# A helical minibinder against an IPT/TIG domain

A loop proline, its rigid ring surrounded by four binder side chains, is the most distinctive residue of the site considered here. It belongs to an IPT/TIG domain-containing protein from Enhygromyxa salina, and the starting design against it is a helical minibinder of 76 residues. All structures and changes in binding described here are computed, and none is measured in the laboratory.

Target sequence: MLLAVSSCGPPELEVVGGSVPRSGGVELKLLGDFGGHGAVIVLIDGVPAHGAVVESPHLLRVRVPPLPRAGTVDVELSFADGARMELNEALVVRAPDVDVSP

Starting design: MLAEIVEAFRRRARRVFSPEEVRRIVRTFAENVRAAAREMRREGLSDEEIREILLGILRNADGAFERARRRYEAAQ

Here is the predicted structure of the unmutated complex.
């Protein structure tokens, strides 16, 4: 139904930017419906992320930890009220800079 | 209370990650649950309510560990 871009509809669960380095240490932003669920724990590829904060009802920020491998990974959110949210294959983890230029 | 949750998480992580990774991952999880517990106490939850919530979060993580394990092993 909603192929048109709109900020007023129900929030869609998604990762902003969609790409992070495997070494981590960068901020990740998630869009969705995070308000009113209480404290949150975020797992990226099974690894707990740092400092997850619901910045606003539709924005969650977290710092990406060092991750065990590159590739497309899942992000899972678990909230104090029992809500669970999964973003399957939503985050691209980039390998360390491997330049194959001749 | 939190030590119990963290130890249960460590047991799960040991099945997926190397010993060096487990130490780092468990430290981060412990920091996360300490922060979550503090927030819940500020909202008026009892220690028993907090414990049950954290155990629920731990149970939710089982699927994430299984998916991570398969990806990690596939990197062979």
């Amino acid at each position: 139904m909603l192929l048109a871009v709109s900020s007023c509809g129900p929030p869609e669960l998604e990762v902003v930017g969609g790409s992070v380095p495997r070494s981590g240490g960068v901020e990740l932003k998630l869009l969705g419906d995070f308000g009113g669920h209480g404290a949150v724990i975020v797992l990226i590829d099974g690894v707990p992320a740092h400092g997850a904060v619901v910045e606003s009802p539709h924005l969650l920020r977290v710092r990406v930890p060092p991750l065990p491998r590159a590739g497309t990974v899942d992000v899972e959110l678990s909230f104090a009220d029992g809500a669970r949210m999964e973003l399957n294959e939503a985050l691209v983890v980039r390998a360390p800079d491997v330049d194959v230029s001749p | 209370m939190l030590a119990e949750i963290v130890e249960a998480f460590r047991r799960r992580a040991r099945r997926v990650f190397s010993p060096e990774e487990v130490r780092r991952i468990v430290r981060t999880f412990a920091e996360n649950v300490r922060a979550a517990a503090r927030e819940m106490r500020r909202e008026g939850l009892s220690d028993e309510e907090i414990r049950e919530i954290l155990l629920g979060i731990l149970r939710n993580a089982d699927g994430a560990f299984e998916r991570a394990r398969r990806r990690y092993e596939a990197a062979q």

The binder's first two helices meet that proline, target Pro48, while helix 3 crosses the target's strands and reaches a patch of acidic residues. Each candidate is made from, and compared with, the best design so far, called the parent.

## Helix 3 on the strand face

Predicted affinity for the target after I57V+R67L is greatly reduced. In the parent, binder Ile57 rests on target Ile41 and Ser78, and binder Arg67 forms salt bridges with target Asp74, Glu76 and Glu86. Valine is shorter than isoleucine and leucine has no charge, but the candidate cannot be placed reliably on the target, and either edit could be responsible.

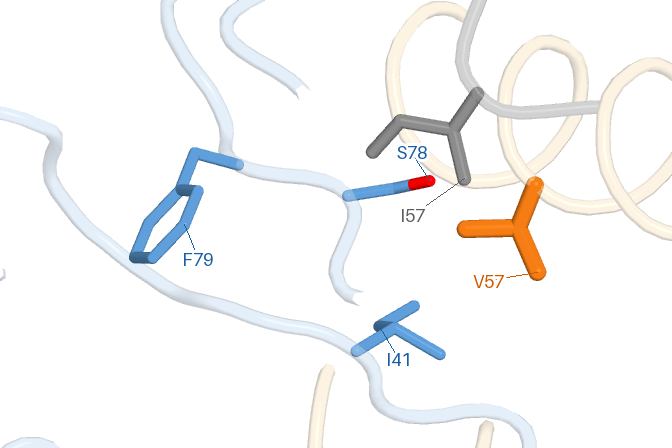
I57V, with the old side chain in gray, the new one in orange, and target Ile41, Ser78 and Phe79 in blue. These views use one predicted model apiece and draw its polar contacts as dashes; the discussion ignores those that don't recur across predictions.

I57G alone gives a much worse predicted binder. Glycine removes the side chain that covers target Ile41 and Ser78, and no dependable complex emerges. Lost packing and a more flexible helix are both plausible causes.

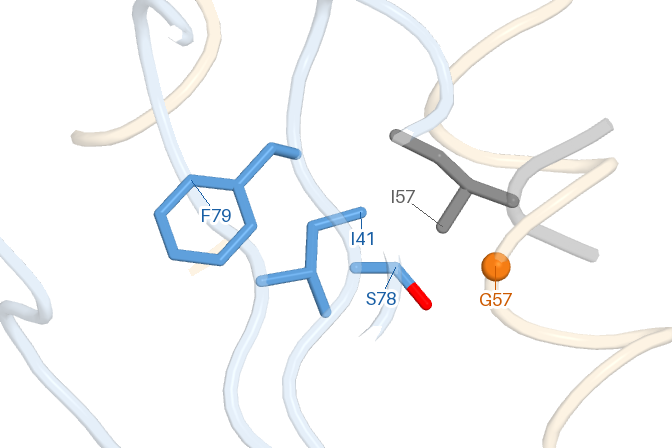
I57G beside target Ile41, Ser78 and Phe79.

## The proline loop and its surroundings

In comparison to the parent, the binder carrying F9L shows a large loss of computed affinity. Binder Phe9, in helix 1, lies against target Pro48, whereas leucine holds no steady contact with the target. Aromatic rings stack well on proline, and the smaller aliphatic side chain seems unable to substitute.

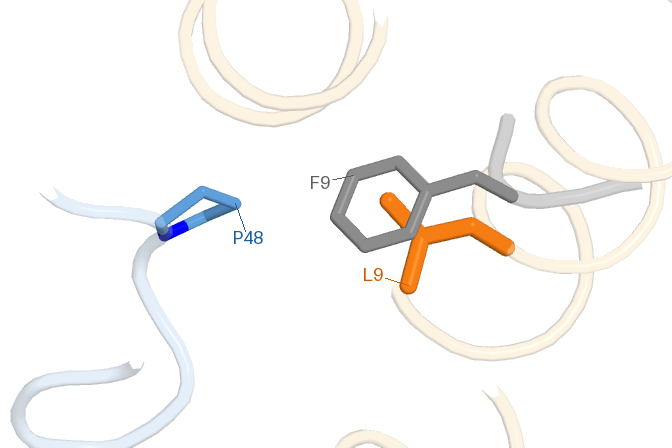
F9L beside target Pro48.

When F9L+E21V is tried, binding drops sharply, per the model. The second edit replaces a helix 2 glutamate that only grazes target Pro68. The binder's position becomes uncertain, and valine evidently does not make up for the missing ring.

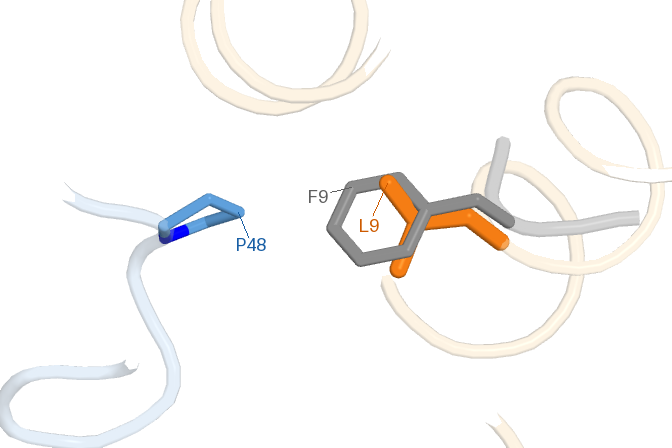
The F9L edit of F9L+E21V, with target Pro48.

With F17L+Y72W, the binder is predicted to bind far less tightly. In the parent, Phe17, in the binder loop after helix 1, covers target Val47 and Pro68, while Tyr72 in helix 3 merely brushes target Arg69. The loss of the phenylalanine is thus the likelier cause, although no credible complex is available to show it.

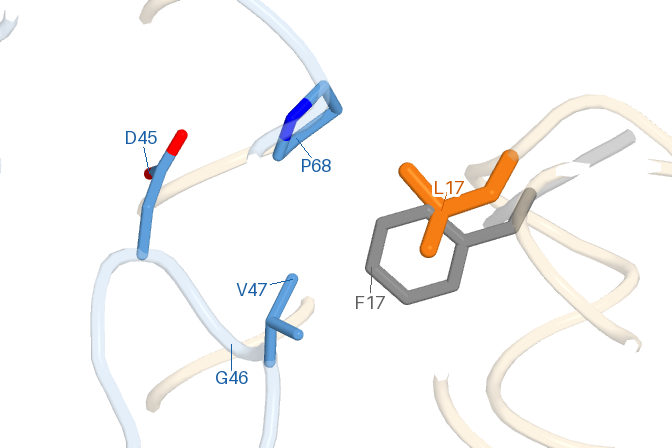
F17L with target Asp45, Gly46, Val47 and Pro68.

## Where helices 2 and 3 meet the target

The I25A+I57R candidate shows much poorer modelled binding. Alanine shortens a helix 2 side chain that contacts target Val47 and Pro48, and arginine brings a long, charged group to a position facing the nonpolar target Ile41. Either could explain why no reliable binding mode is found.

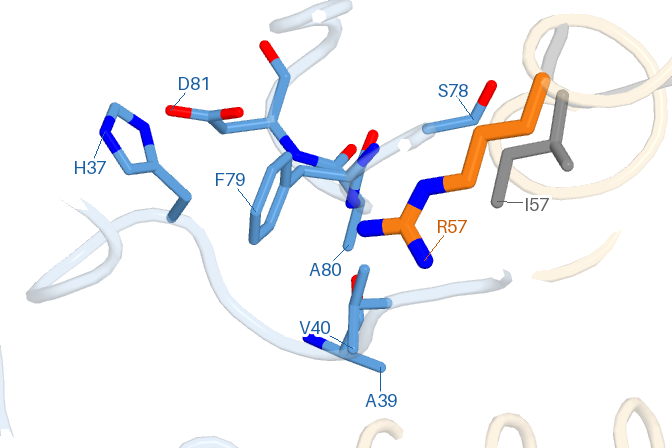
I57R laid onto the parent's pose, near target His37, Ala39, Val40 and Ser78 to Asp81.

Expected affinity after E39Y+I57L is also greatly reduced. Tyrosine adds bulk where helix 2 meets target Ala39, and leucine keeps isoleucine's volume but changes its branching over target Ile41 and Ser78. Shape may therefore matter at binder position 57, but the edits are not separated and the new contacts are uncertain.

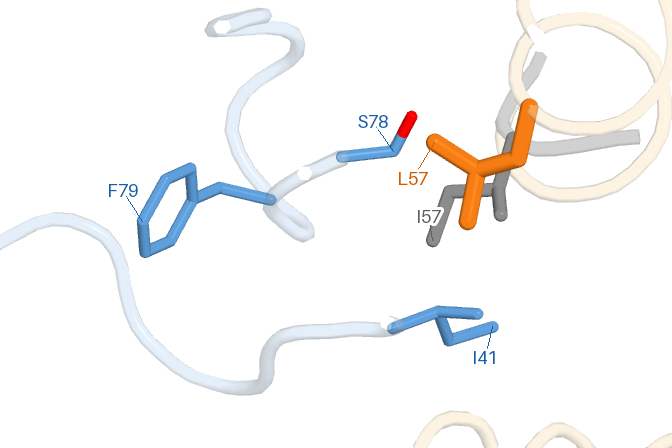
I57L beside target Ile41, Ser78 and Phe79.

G56R gives a better predicted binder. Binder Gly56, in helix 3, has no lasting contact with the target, whereas arginine reaches the backbone of target Ala80 and forms a hydrogen bond. That bond probably helps, and replacing glycine may also steady the helix. This candidate replaces the starting design as the parent.

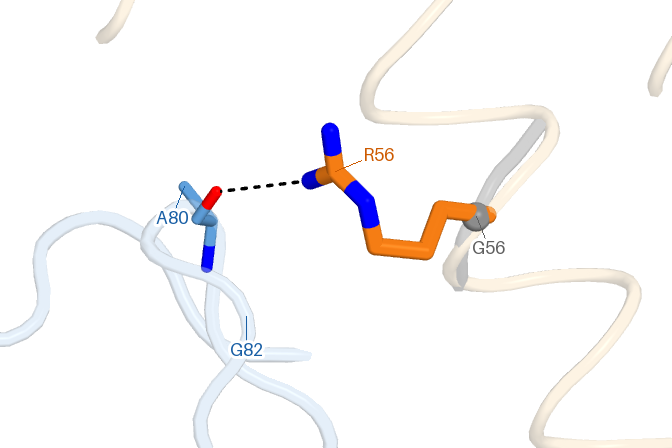
G56R with target Ala80 and Gly82.

## The acidic patch

Relative to the new parent, the binder carrying R67S+A68I shows a large loss of predicted affinity. Serine cannot keep the salt bridges that binder Arg67 here makes with target Asp74 and Glu86. Isoleucine, meanwhile, puts nonpolar bulk where binder Ala68 just reaches target Asp45. Both seem ill suited to an acidic surface, and the candidate has no convincing placement.

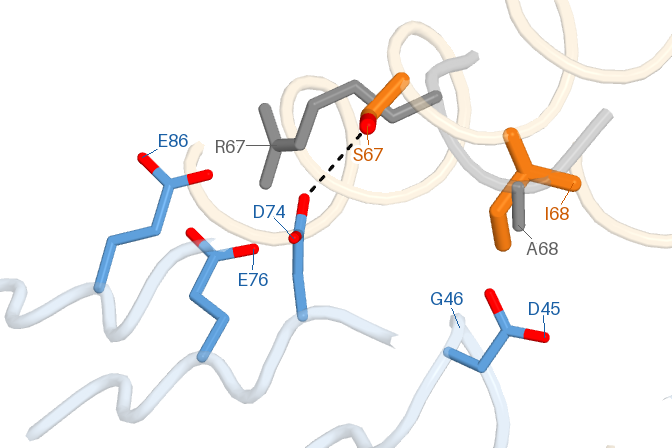
R67S+A68I with target Asp45, Asp74, Glu76 and Glu86.

## The nonpolar surface around target Ile41

On trying A36L, modelled binding drops. Binder Ala36, in helix 2, scarcely meets target Ala39, while leucine packs against target Ala39, Ile41 and Ala80. These added contacts do not explain the loss, though the larger side chain may crowd the interface.

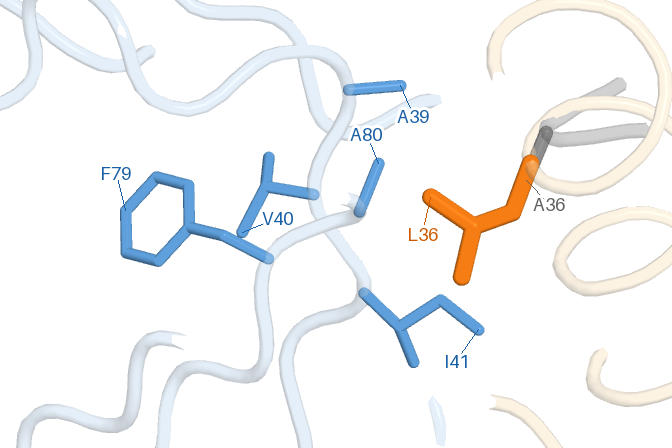
A36L with target Ala39, Val40, Ile41, Phe79 and Ala80.

With I25N+A61F, the binder is predicted to bind more tightly. Binder Ala61, in helix 3, hardly reaches target Leu43, but phenylalanine spreads over target Ile41, Leu43, Glu76, Leu77 and Ser78. Nearby, binder Ile57 gains contact with target Phe79, and binder Phe65 with target Leu43. Asparagine at binder position 25 keeps target Pro48 but gives up Val47. The contacts suggest that the ring fills a gap over the strands, although neither edit is tested alone. Both join G56R in the parent.

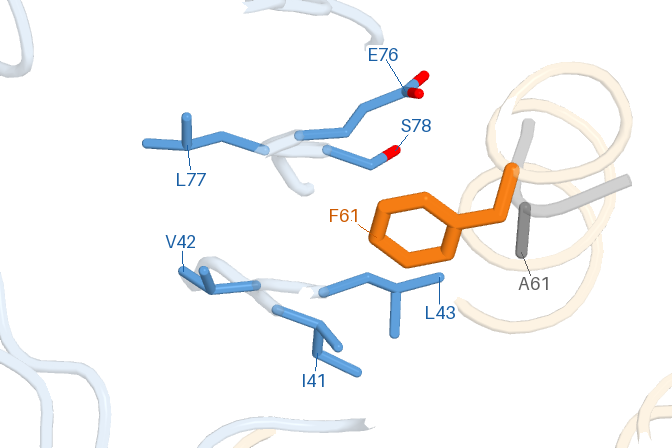
A61F with target Ile41 to Leu43 and Glu76 to Ser78.

## The target loops flanking the strands

The E39Q+Y72R candidate shows essentially unchanged computed binding. Glutamine contacts target Ala39 as glutamate does. In this parent, binder Tyr72 hydrogen bonds to both the backbone and side chain of target Asp45 and lies against Asp45, Pro68 and Arg69; arginine only skims Pro68. So many contacts lost at no clear cost suggest that they contribute little on balance. The parent is retained.

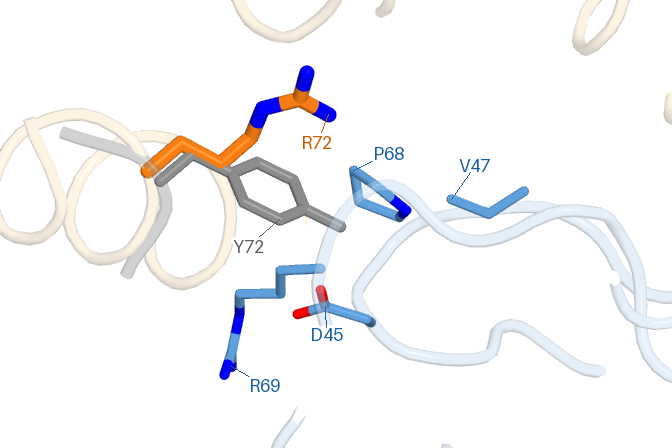
Y72R with target Asp45, Val47, Pro68 and Arg69.

Predicted affinity after N25F is about the same. Phenylalanine adds target Val47 to the existing contact with Pro48, but binder Arg24 loses touch with target Pro66. The two changes may offset each other, and the parent keeps its asparagine.

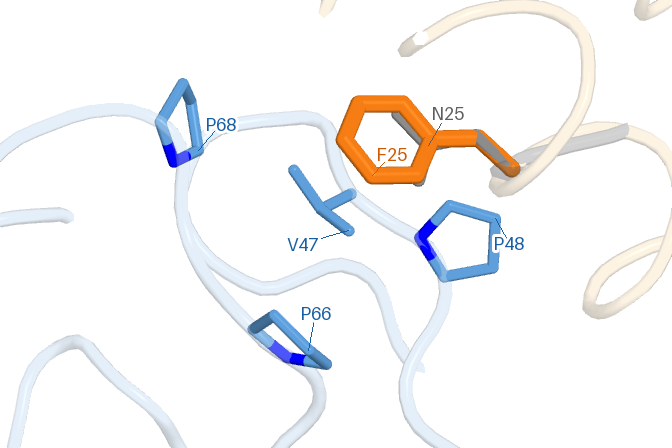
N25F with target Val47, Pro48, Pro66 and Pro68.

N25L+A36L gives a much worse binder in the prediction. Binder Leu25 adds target Val47 to Pro48, binder Leu36 presses on target Ala39 and Ile41, and binder Asn60 gains a hydrogen bond to the backbone of target Gly82. However, binder Arg24 leaves target Pro66, and binder Glu39 leaves target Ala39. Since A36L alone is unfavorable in the previous parent, bulk there may displace helix 2, though N25L could share in the loss.

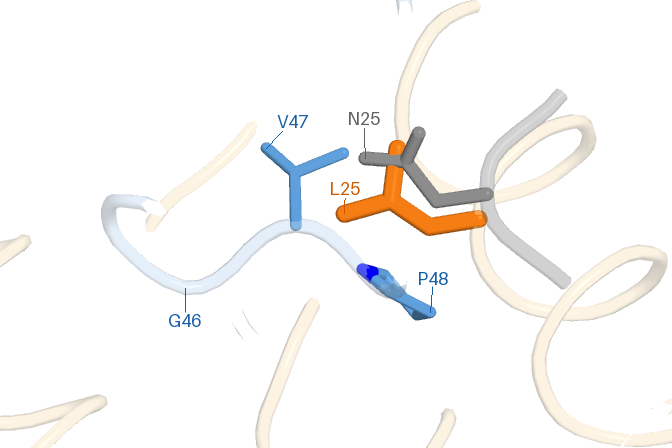
N25L with target Gly46, Val47 and Pro48.

## The center of the interface

Compared with the parent, the binder carrying F29K shows a large loss of modelled affinity. Binder Phe29, in helix 2, spans target Ile41 and Pro48, linking the strand face to the proline loop. With lysine the complex is no longer well defined, probably because a flexible, charged chain is a poor replacement for a ring between nonpolar surfaces.

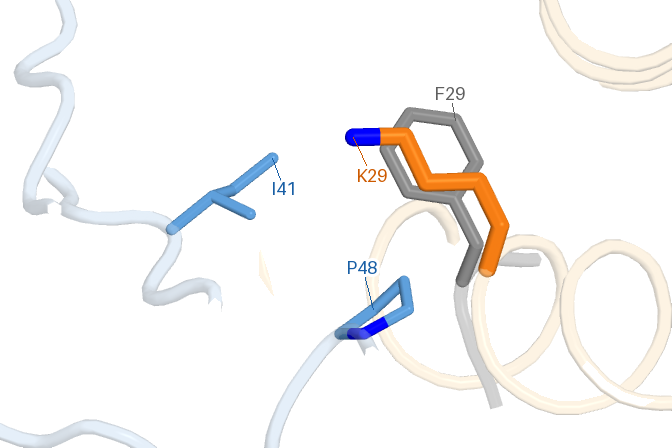
F29K with target Ile41 and Pro48.

When I57Y+R59E is tried, binding falls, per the model. Tyrosine keeps the isoleucine's contacts with target Ile41, Ser78 and Phe79, adds Ala80, and hydrogen bonds to the backbone of target Ala39. Binder Phe61, however, loses target Leu77, so the larger side chain may disturb neighboring packing. Binder position 59 has no steady target contact before or after, but an effect of its charge reversal cannot be excluded.

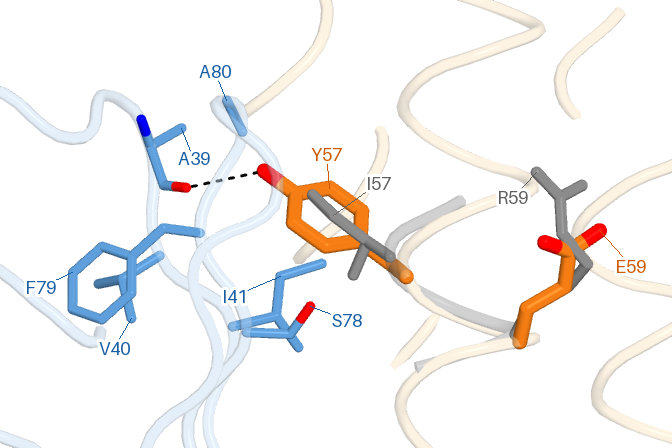
I57Y+R59E with target Ala39 to Ile41 and Ser78 to Ala80.

## The rim of the interface

With I53T+Y72R, the binder is expected to bind about as tightly as the parent. Threonine in helix 3 rests on target Ala80 as isoleucine does, suggesting that this contact accepts a smaller, more polar residue. Arginine again trades the tyrosine's hydrogen bonds and packing for a glancing contact with target Pro68, and binder Arg24 loses target Pro66. Neither edit is carried forward.

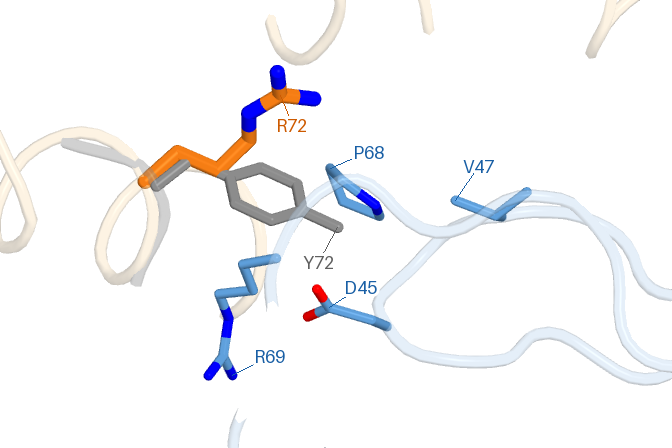
The Y72R edit of I53T+Y72R, with target Asp45, Val47, Pro68 and Arg69.

The E39Q candidate shows much the same predicted binding. Glutamate and glutamine both lie against target Ala39, so the charge appears unimportant there. This also makes it unlikely that E39Q masks a cost of Y72R in their earlier combination. The parent stays as it is.

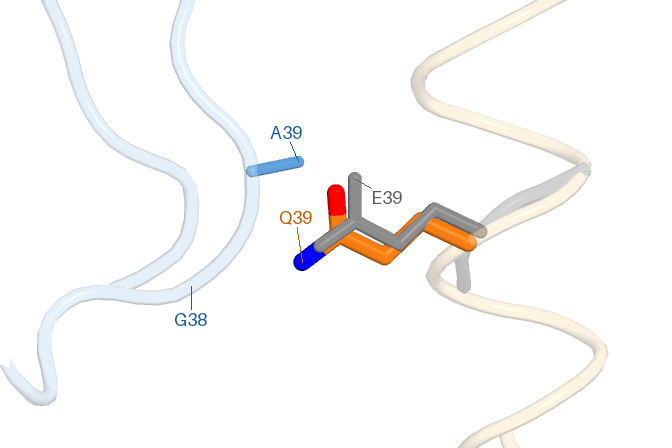
E39Q beside target Gly38 and Ala39.

## The interface as a whole

The best design carries I25N+G56R+A61F. Its complex is modelled with confidence, and its predicted binding is far better than that of the starting design.

Final design: MLAEIVEAFRRRARRVFSPEEVRRNVRTFAENVRAAAREMRREGLSDEEIREILLRILRNFDGAFERARRRYEAAQ

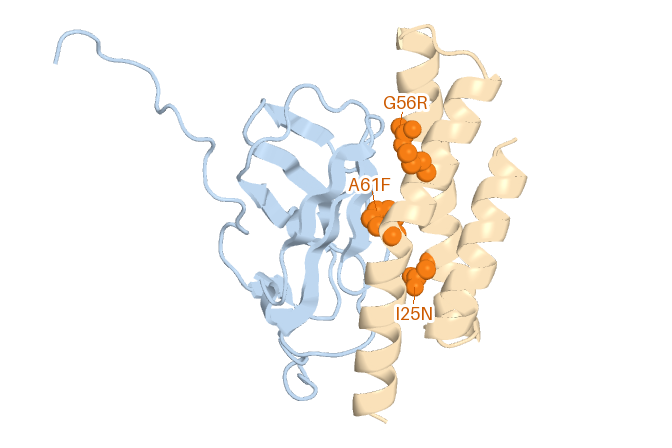
The final complex, with the target in pale blue, the binder in pale orange, and the side chains of I25N+G56R+A61F as orange spheres.

The predictions favor aromatic rings around the target's prolines: binder Phe9 and Phe29 on target Pro48 and, less certainly, binder Phe17 on target Val47 and Pro68. On the strand face around target Ile41 and Leu43, they favor binder Ile57 with Phe61, the latter tested only alongside Asn25. Every candidate that replaces Ile57 fares worse, although only glycine is tested alone. Arginine suits binder position 56, where it reaches the target backbone, and binder Arg67 and Arg71 complement the acidic patch, though Arg67 is changed only in paired edits and Arg71 never.

Binder positions 25, 39, 53 and 72 tolerate some variation. The predictions disfavor removing the proline-facing rings, putting charge into the nonpolar center, neutralizing binder position 67, and enlarging binder Ala36 to leucine, even though that adds contacts.